# Designing a minibinder against a Gordonia pyridoxamine 5'-phosphate oxidase putative domain-containing protein

Target sequence, possibly one domain of the full protein: MWFHFDGDTIFVISQPRAGKIKNIVSNSLVSFHLDGDGTLGNGVLTMECRAQLAPVSDTPERLTAYLSKYESRIRDALQSTPSRYADEFSEGVILTPLAIRAW

Starting binder, 73 residues: SPLAALYLRAADRAEEMLAARVEGDRMSFAFRYRGRNVWVYARREGDRVVQTVRPEPGADIDPEEVRRRVLAN

Here is the predicted structure of the unmutated complex.
Amino acid sequence: MWFHFDGDTIFVISQPRAGKIKNIVSNSLVSFHLDGDGTLGNGVLTMECRAQLAPVSDTPERLTAYLSKYESRIRDALQSTPSRYADEFSEGVILTPLAIRAW
Amino acid sequence: SPLAALYLRAADRAEEMLAARVEGDRMSFAFRYRGRNVWVYARREGDRVVQTVRPEPGADIDPEEVRRRVLAN
Repeated sequence: MWFHFDGDTIFVISQPRAGKIKNIVSNSLVSFHLDGDGTLGNGVLTMECRAQLAPVSDTPERLTAYLSKYESRIRDALQSTPSRYADEFSEGVILTPLAIRAW
Repeated sequence: SPLAALYLRAADRAEEMLAARVEGDRMSFAFRYRGRNVWVYARREGDRVVQTVRPEPGADIDPEEVRRRVLAN
């Protein structure tokens, strides 16, 4: 999952109708998975976070950092542009880490 | 949590996170850096983290470069 961490909070963006957006509206306590592959046999780290929805238009500094981090992947792998990507993935989520859990 | 922040800085900057383990005030994880595996062993001491950085054997990777580029605030 793509994200940017600014030292205090995690920033992700999503399509407006994604299931994760619906879940945040109903429950702002979420699990953020950083290890998507358990092939090494160790547990998966997750972070319990407090989620806050923020349209990307309201978070220009976070959005800029996020798009800069993924610019080459947006252009090369998705054959898109940062501007077009942000138009499609227009729901921002700010995650404040509360705890780490291991499986 | 300072362990959480350390891990998130690595996950934000590394190309791929590999293994992770958390037990109490201790955490270890690995990631890909410049095509090599790098292991980090960390322990929380109050508001601080004591860390050891171990690039895979034979890698021409300076642990202090990893600390500065991947793990530091």

All structures and outcomes described here are model predictions, not experimental results.

## The first helix and the neighboring strand

The first mutant changes the binder's D to E at position 12, in the first helix. Predicted affinity is maintained relative to the starting design. D12 packs on the target's F5, hydrogen bonds to its backbone and forms a salt bridge with K69. The longer E retains the charge and these interactions and also reaches H4, without a net benefit.

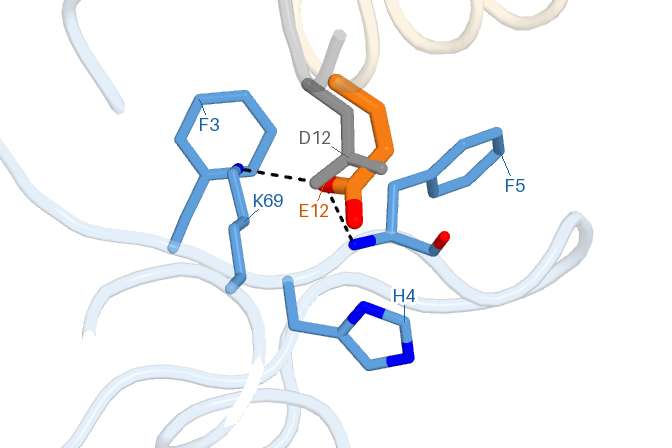
D to E at position 12 near the target's F3, H4, F5 and K69, with the old side chain gray, the new one orange and target residues blue. These views use one predicted model apiece and draw its polar contacts as dashes; the text counts only contacts that most of the models share.

The next mutant combines Y to K at position 7 with D to V at position 12. Its modelled bond with the target is weaker than in the best design so far, and it has no reliable docked structure. K puts a charge where Y7 lay against the target's nonpolar L34, L45 and M47, while V cannot form the salt bridge. Either could be responsible.

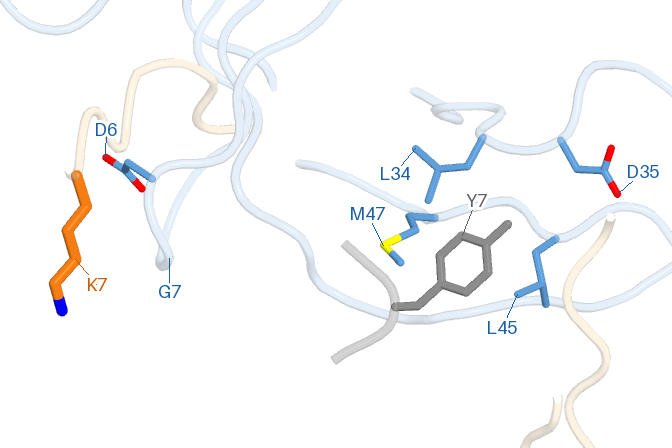
Y to K at position 7, overlaid on the earlier design's pose, near the target's L34, L45 and M47.

Pairing L to F at position 8 with A to P at position 20 is predicted to be unfavorable for binding. The binder's placement becomes uncertain. L8 normally sits among the target's F5, I10, L34, M47 and P97, where a ring may be too bulky. A20, in the binder's first strand, rests on the target's L45, and proline could distort that strand. The effects cannot be separated.

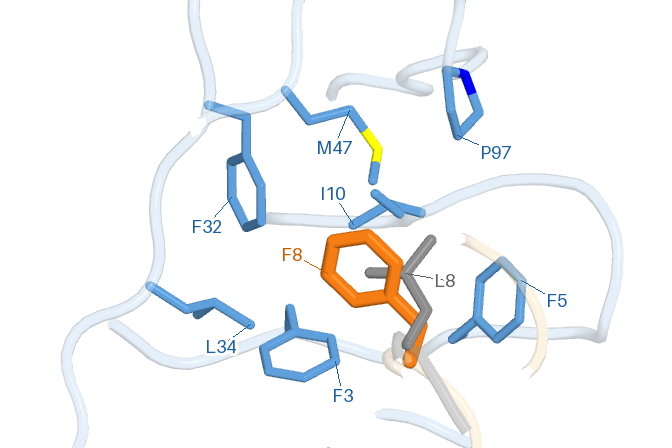
L to F at position 8, among the target's F5, I10, L34, M47 and P97.

Following Y to F at position 7, computed affinity stays level with the best design so far. F covers the target's L34, L45 and M47 just as Y does, suggesting that the hydroxyl group is dispensable.

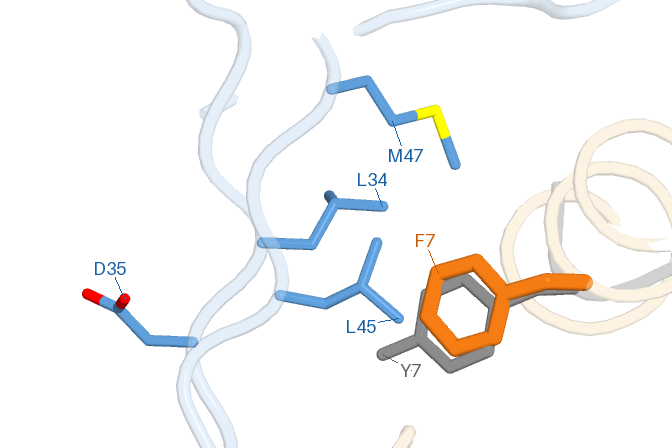
Y to F at position 7, against the target's L34, L45 and M47.

With A to L at position 11, the predicted bond is weaker than in the best design so far. The helical A11 lies against the target's F3, whereas the mutant finds no dependable binding arrangement. There is probably too little room for leucine.

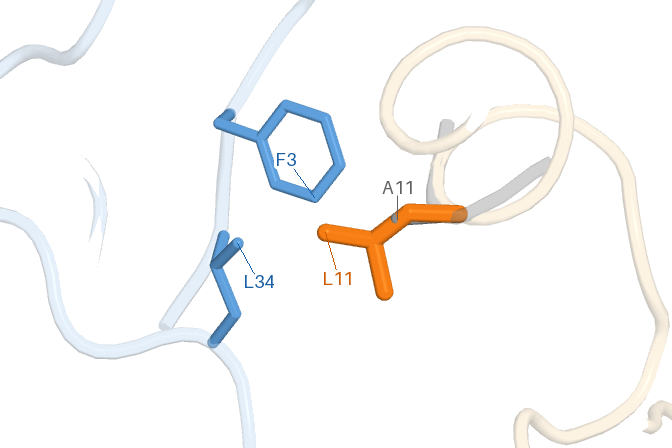
A to L at position 11, beside the target's F3 and L34.

Substituting D to W at position 12 is neutral for predicted binding. The salt bridge to the target's K69 and the hydrogen bond to the F5 backbone disappear, but the large ring spreads over F3, H4, F5, A65 and K69. Nonpolar packing seems able to compensate for the lost polar interactions.

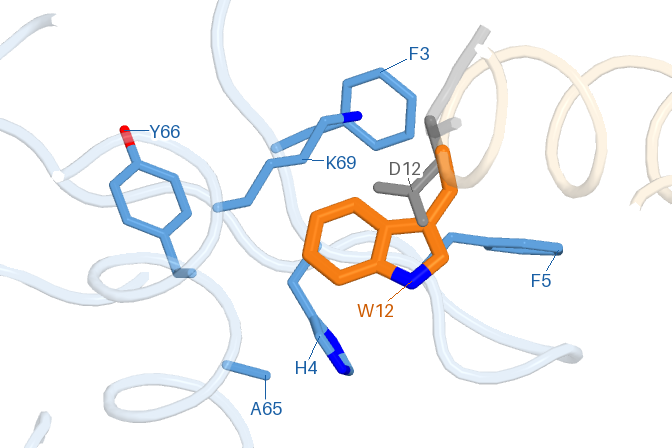
D to W at position 12, near the target's F3, H4, F5, A65 and K69.

When A to L at position 11 accompanies A to Q at position 19, expected affinity falls below that of the best design so far. No trustworthy complex emerges. Since L at position 11 has this effect alone, the mutant says little about Q, which replaces an alanine touching the target's L40.

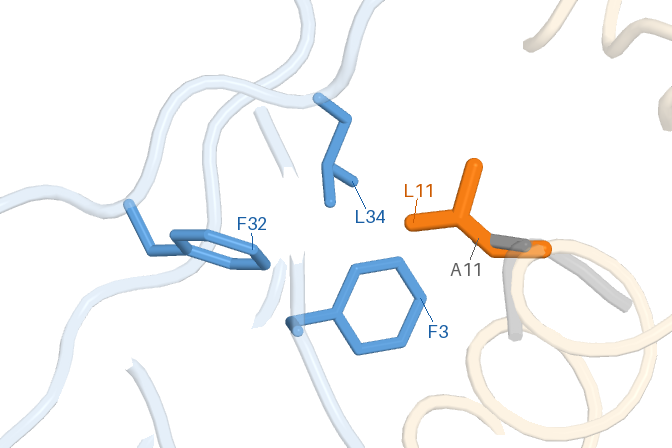
A to L at position 11 in the double mutant, near the target's F3, F32 and L34.

With A to S at position 19, the modelled bond is about as strong as in the best design so far. Serine still meets the target's L40, so this strand position appears to tolerate a small polar group.

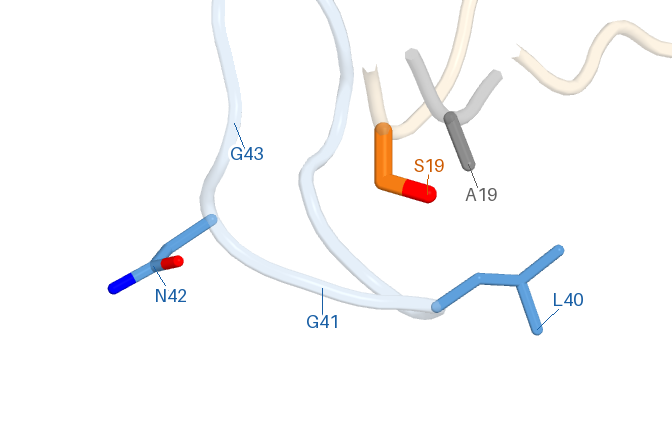
A to S at position 19, beside the target's loop from L40 to G43.

The substitution A to I at position 5 is likewise neutral in the prediction. This helical alanine only grazes the target's F5, and isoleucine packs against it. Meanwhile the binder's Y7 trades contact with the target's M47 for I100, perhaps offsetting any gain. None of the substitutions up to this point is kept.

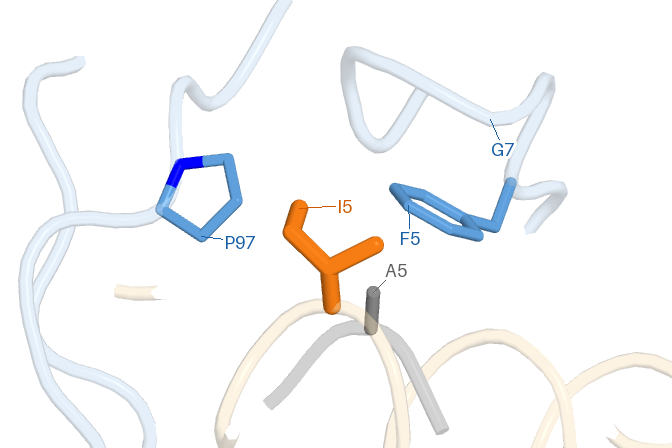
A to I at position 5, near the target's F5, G7 and P97.

## The strands and the helix's hydrophobic face

Following V to A at position 22, predicted affinity increases over the best design so far. V22, in the first strand, packs on the target's L45 and I100, which alanine hardly reaches. However, the binder's M27 now meets the target's L45 and its L8 meets F32, although its A11 loses contact with F3. The smaller side chain may let its neighbors settle more favorably. A22 is carried forward.

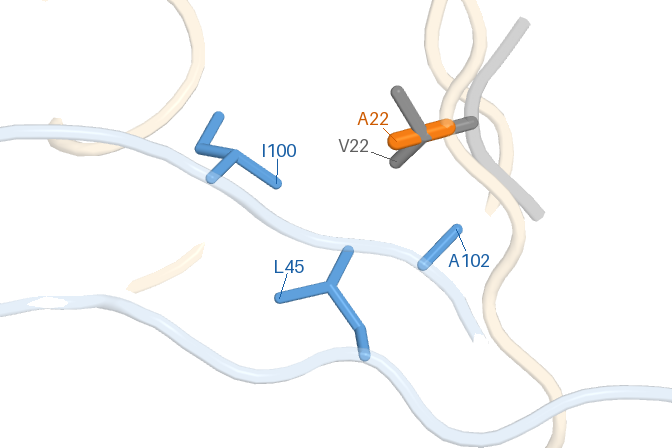
V to A at position 22, near the target's L45, I100 and A102.

With L to V at position 8, the computed bond is much weaker than in the best design so far. Leucine here reaches the target's F5, I10, F32 and M47, while the mutant cannot be placed with any certainty. Valine is shorter and branches next to the backbone, so it probably fills this pocket poorly and suits the helix less well.

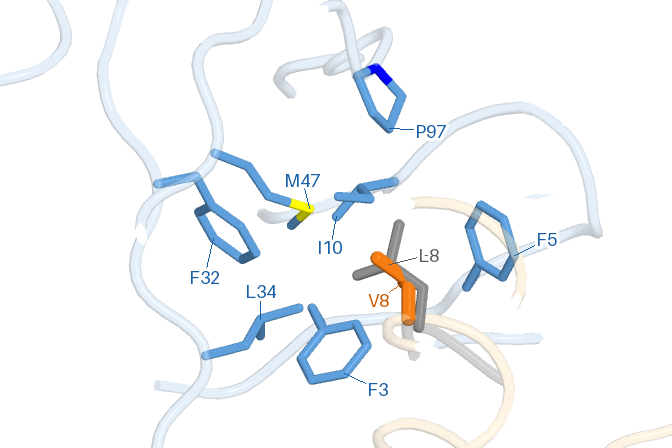
L to V at position 8, among the target's F5, I10, F32 and M47.

Combining M to I at position 17 with A to G at position 19 is predicted to favor binding. In the first strand, M17 only skims the target's loop from L34 to D37, whereas I17 packs on L34. G19 gives up most of the contact with the target's L40, and the binder's L18 shifts from L40 to D37. The binder's W39 also gains contact with the target's T39. The strand may fit the loop better, though neither substitution can be credited alone. Both are kept.

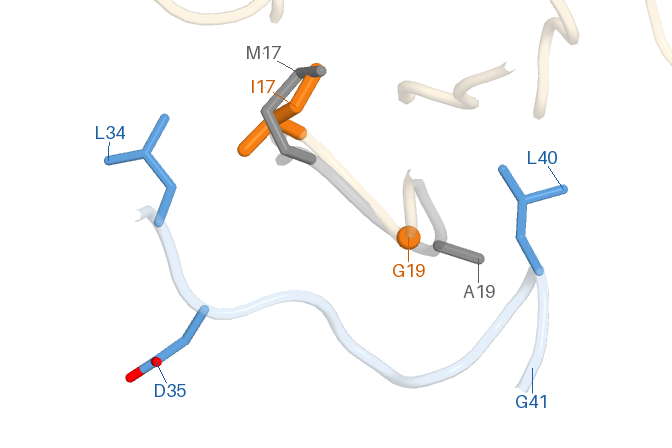
M to I at position 17 and A to G at position 19, near the target's L34, D35, L40 and G41.

Following F to Y at position 29 and W to L at position 39, modelled affinity decreases from the best design so far. Position 29, in the second strand, brushes the target's L40 with either ring. In the third strand, W39 covers the target's T39 and L40, but leucine reaches only L40. Lost coverage is a plausible cause, although the added hydroxyl at position 29 may contribute.

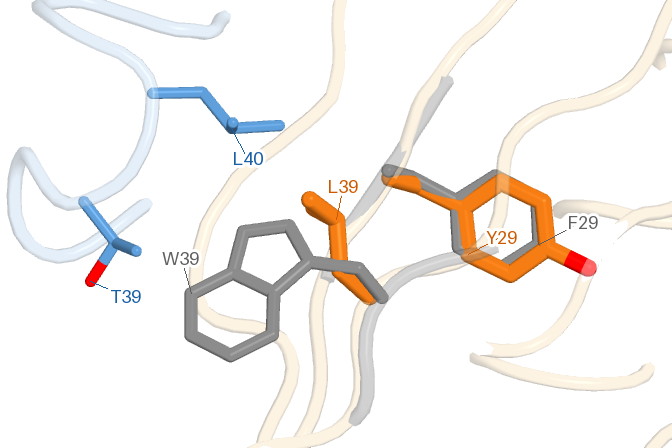
W to L at position 39 and F to Y at position 29, near the target's T39 and L40.

## The amino terminus, the pocket and the loop contacts

With S to M at position 1, the predicted bond is stronger than in the best design so far. The terminal serine scarcely touches the target's I100, while methionine lies along P97, L98, A99 and I100. Its long, flexible, nonpolar side chain seems well suited to this hydrophobic strand. The binder's D12 also gains contact with the target's H4. M1 is retained.

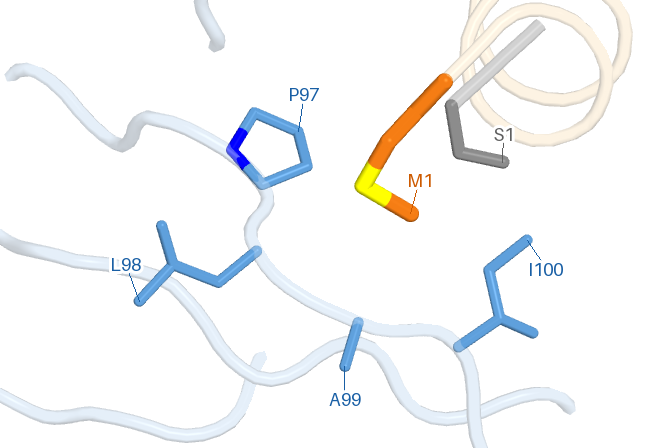
S to M at position 1, along the target's P97, L98, A99 and I100.

The substitution R to D at position 21 is unfavorable for computed binding. R21, in the first strand, hydrogen bonds to the backbone of the target's L40. The short, acidic D loses this bond and merely grazes A102. A backbone hydrogen bond between the binder's L18 and the target's D37 also disappears, suggesting that arginine helps hold the strand against the loop.

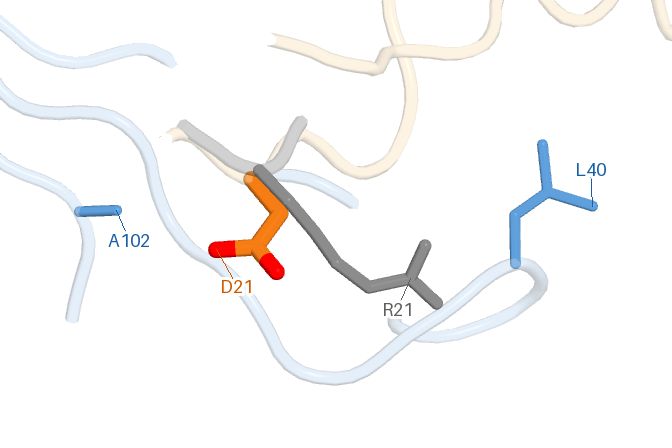
R to D at position 21, near the target's L40 and A102.

Following L to I at position 8, predicted affinity drops sharply from the best design so far. Isoleucine still touches the target's F5, I10 and M47, but the binder's M1 loses contact with P97, its A4 with M47 and its D12 with H4. The two side chains are isomers, so shape is the likely cause: branching near the backbone may shift the helix.

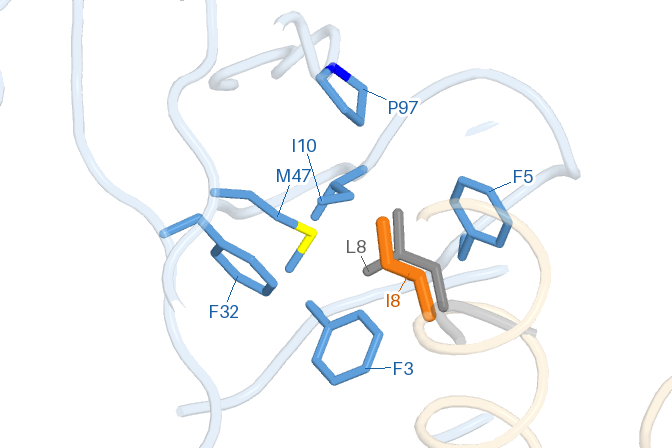
L to I at position 8, among the target's F5, I10 and M47.

With M to E at position 1 and L to A at position 8, the expected bond is far weaker than in the best design so far, and no convincing complex forms. E brings a charge to the target's nonpolar stretch from P97 to I100, and A would leave the pocket by F5, I10 and M47 largely empty. Both may contribute.

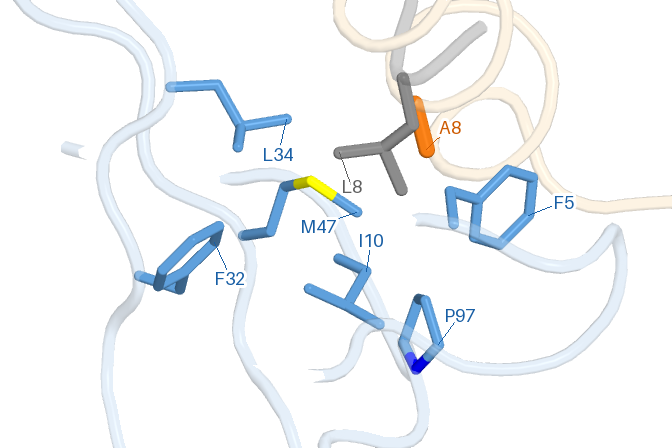
L to A at position 8, among the target's F5, I10, M47 and P97.

Combining R to F at position 9 with A to S at position 20 is predicted to be strongly unfavorable for binding. In the helix, F9 preserves the packing on the target's F5 and adds G7. S20 stays on the target's L45 and hydrogen bonds to its backbone. Yet the binder's I17 leaves the target's L34, and its L18 loses the backbone hydrogen bond to D37. Those losses may outweigh the new contacts, but which substitution causes them is unresolved.

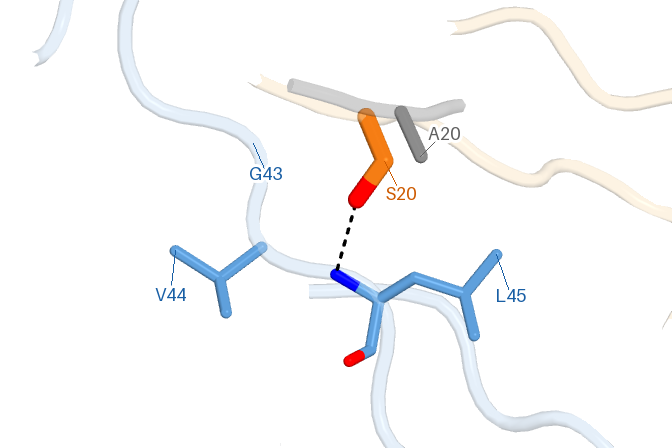
A to S at position 20, beside the target's G43, V44 and L45.

## What the target wants from a binder

The best design overall carries S to M at position 1, M to I at position 17, A to G at position 19 and V to A at position 22. It is predicted to bind far better than the starting design, with a confidently modelled interface.

Final binder: MPLAALYLRAADRAEEILGARAEGDRMSFAFRYRGRNVWVYARREGDRVVQTVRPEPGADIDPEEVRRRVLAN

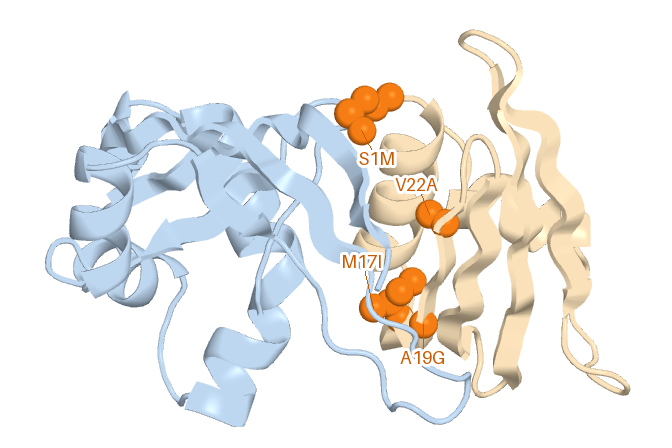
The final complex, with the target pale blue, the binder pale orange and side chains that differ from the start as orange spheres.

The predictions favor a closely fitted hydrophobic face on the binder's first helix. Position 8 prefers L against the target's F5, I10 and M47. Position 7 accepts Y or F over L34, L45 and M47, and position 11 prefers a small A beside F3. Position 12 is more permissive, taking an acid that pairs with the target's K69 or a W that packs there. At position 1, M is favored along the target's P97 to I100.

In the binder's strands, the predictions favor I17 together with G19 at the target's loop, R21 bonded to the L40 backbone, and a small A22, with the binder's M27 covering the target's L45 and I100. They also support keeping A20, W39 and the backbone hydrogen bond from L18 to the target's D37.

The clearest choices to avoid are V or I at position 8, L at position 11 and D at position 21. Charges at positions 1 and 7, and P or S at position 20, are suspect, but appear only alongside other substitutions. Added contact alone does not ensure a predicted gain, so each side chain is best judged by how the rest of the interface fits around it.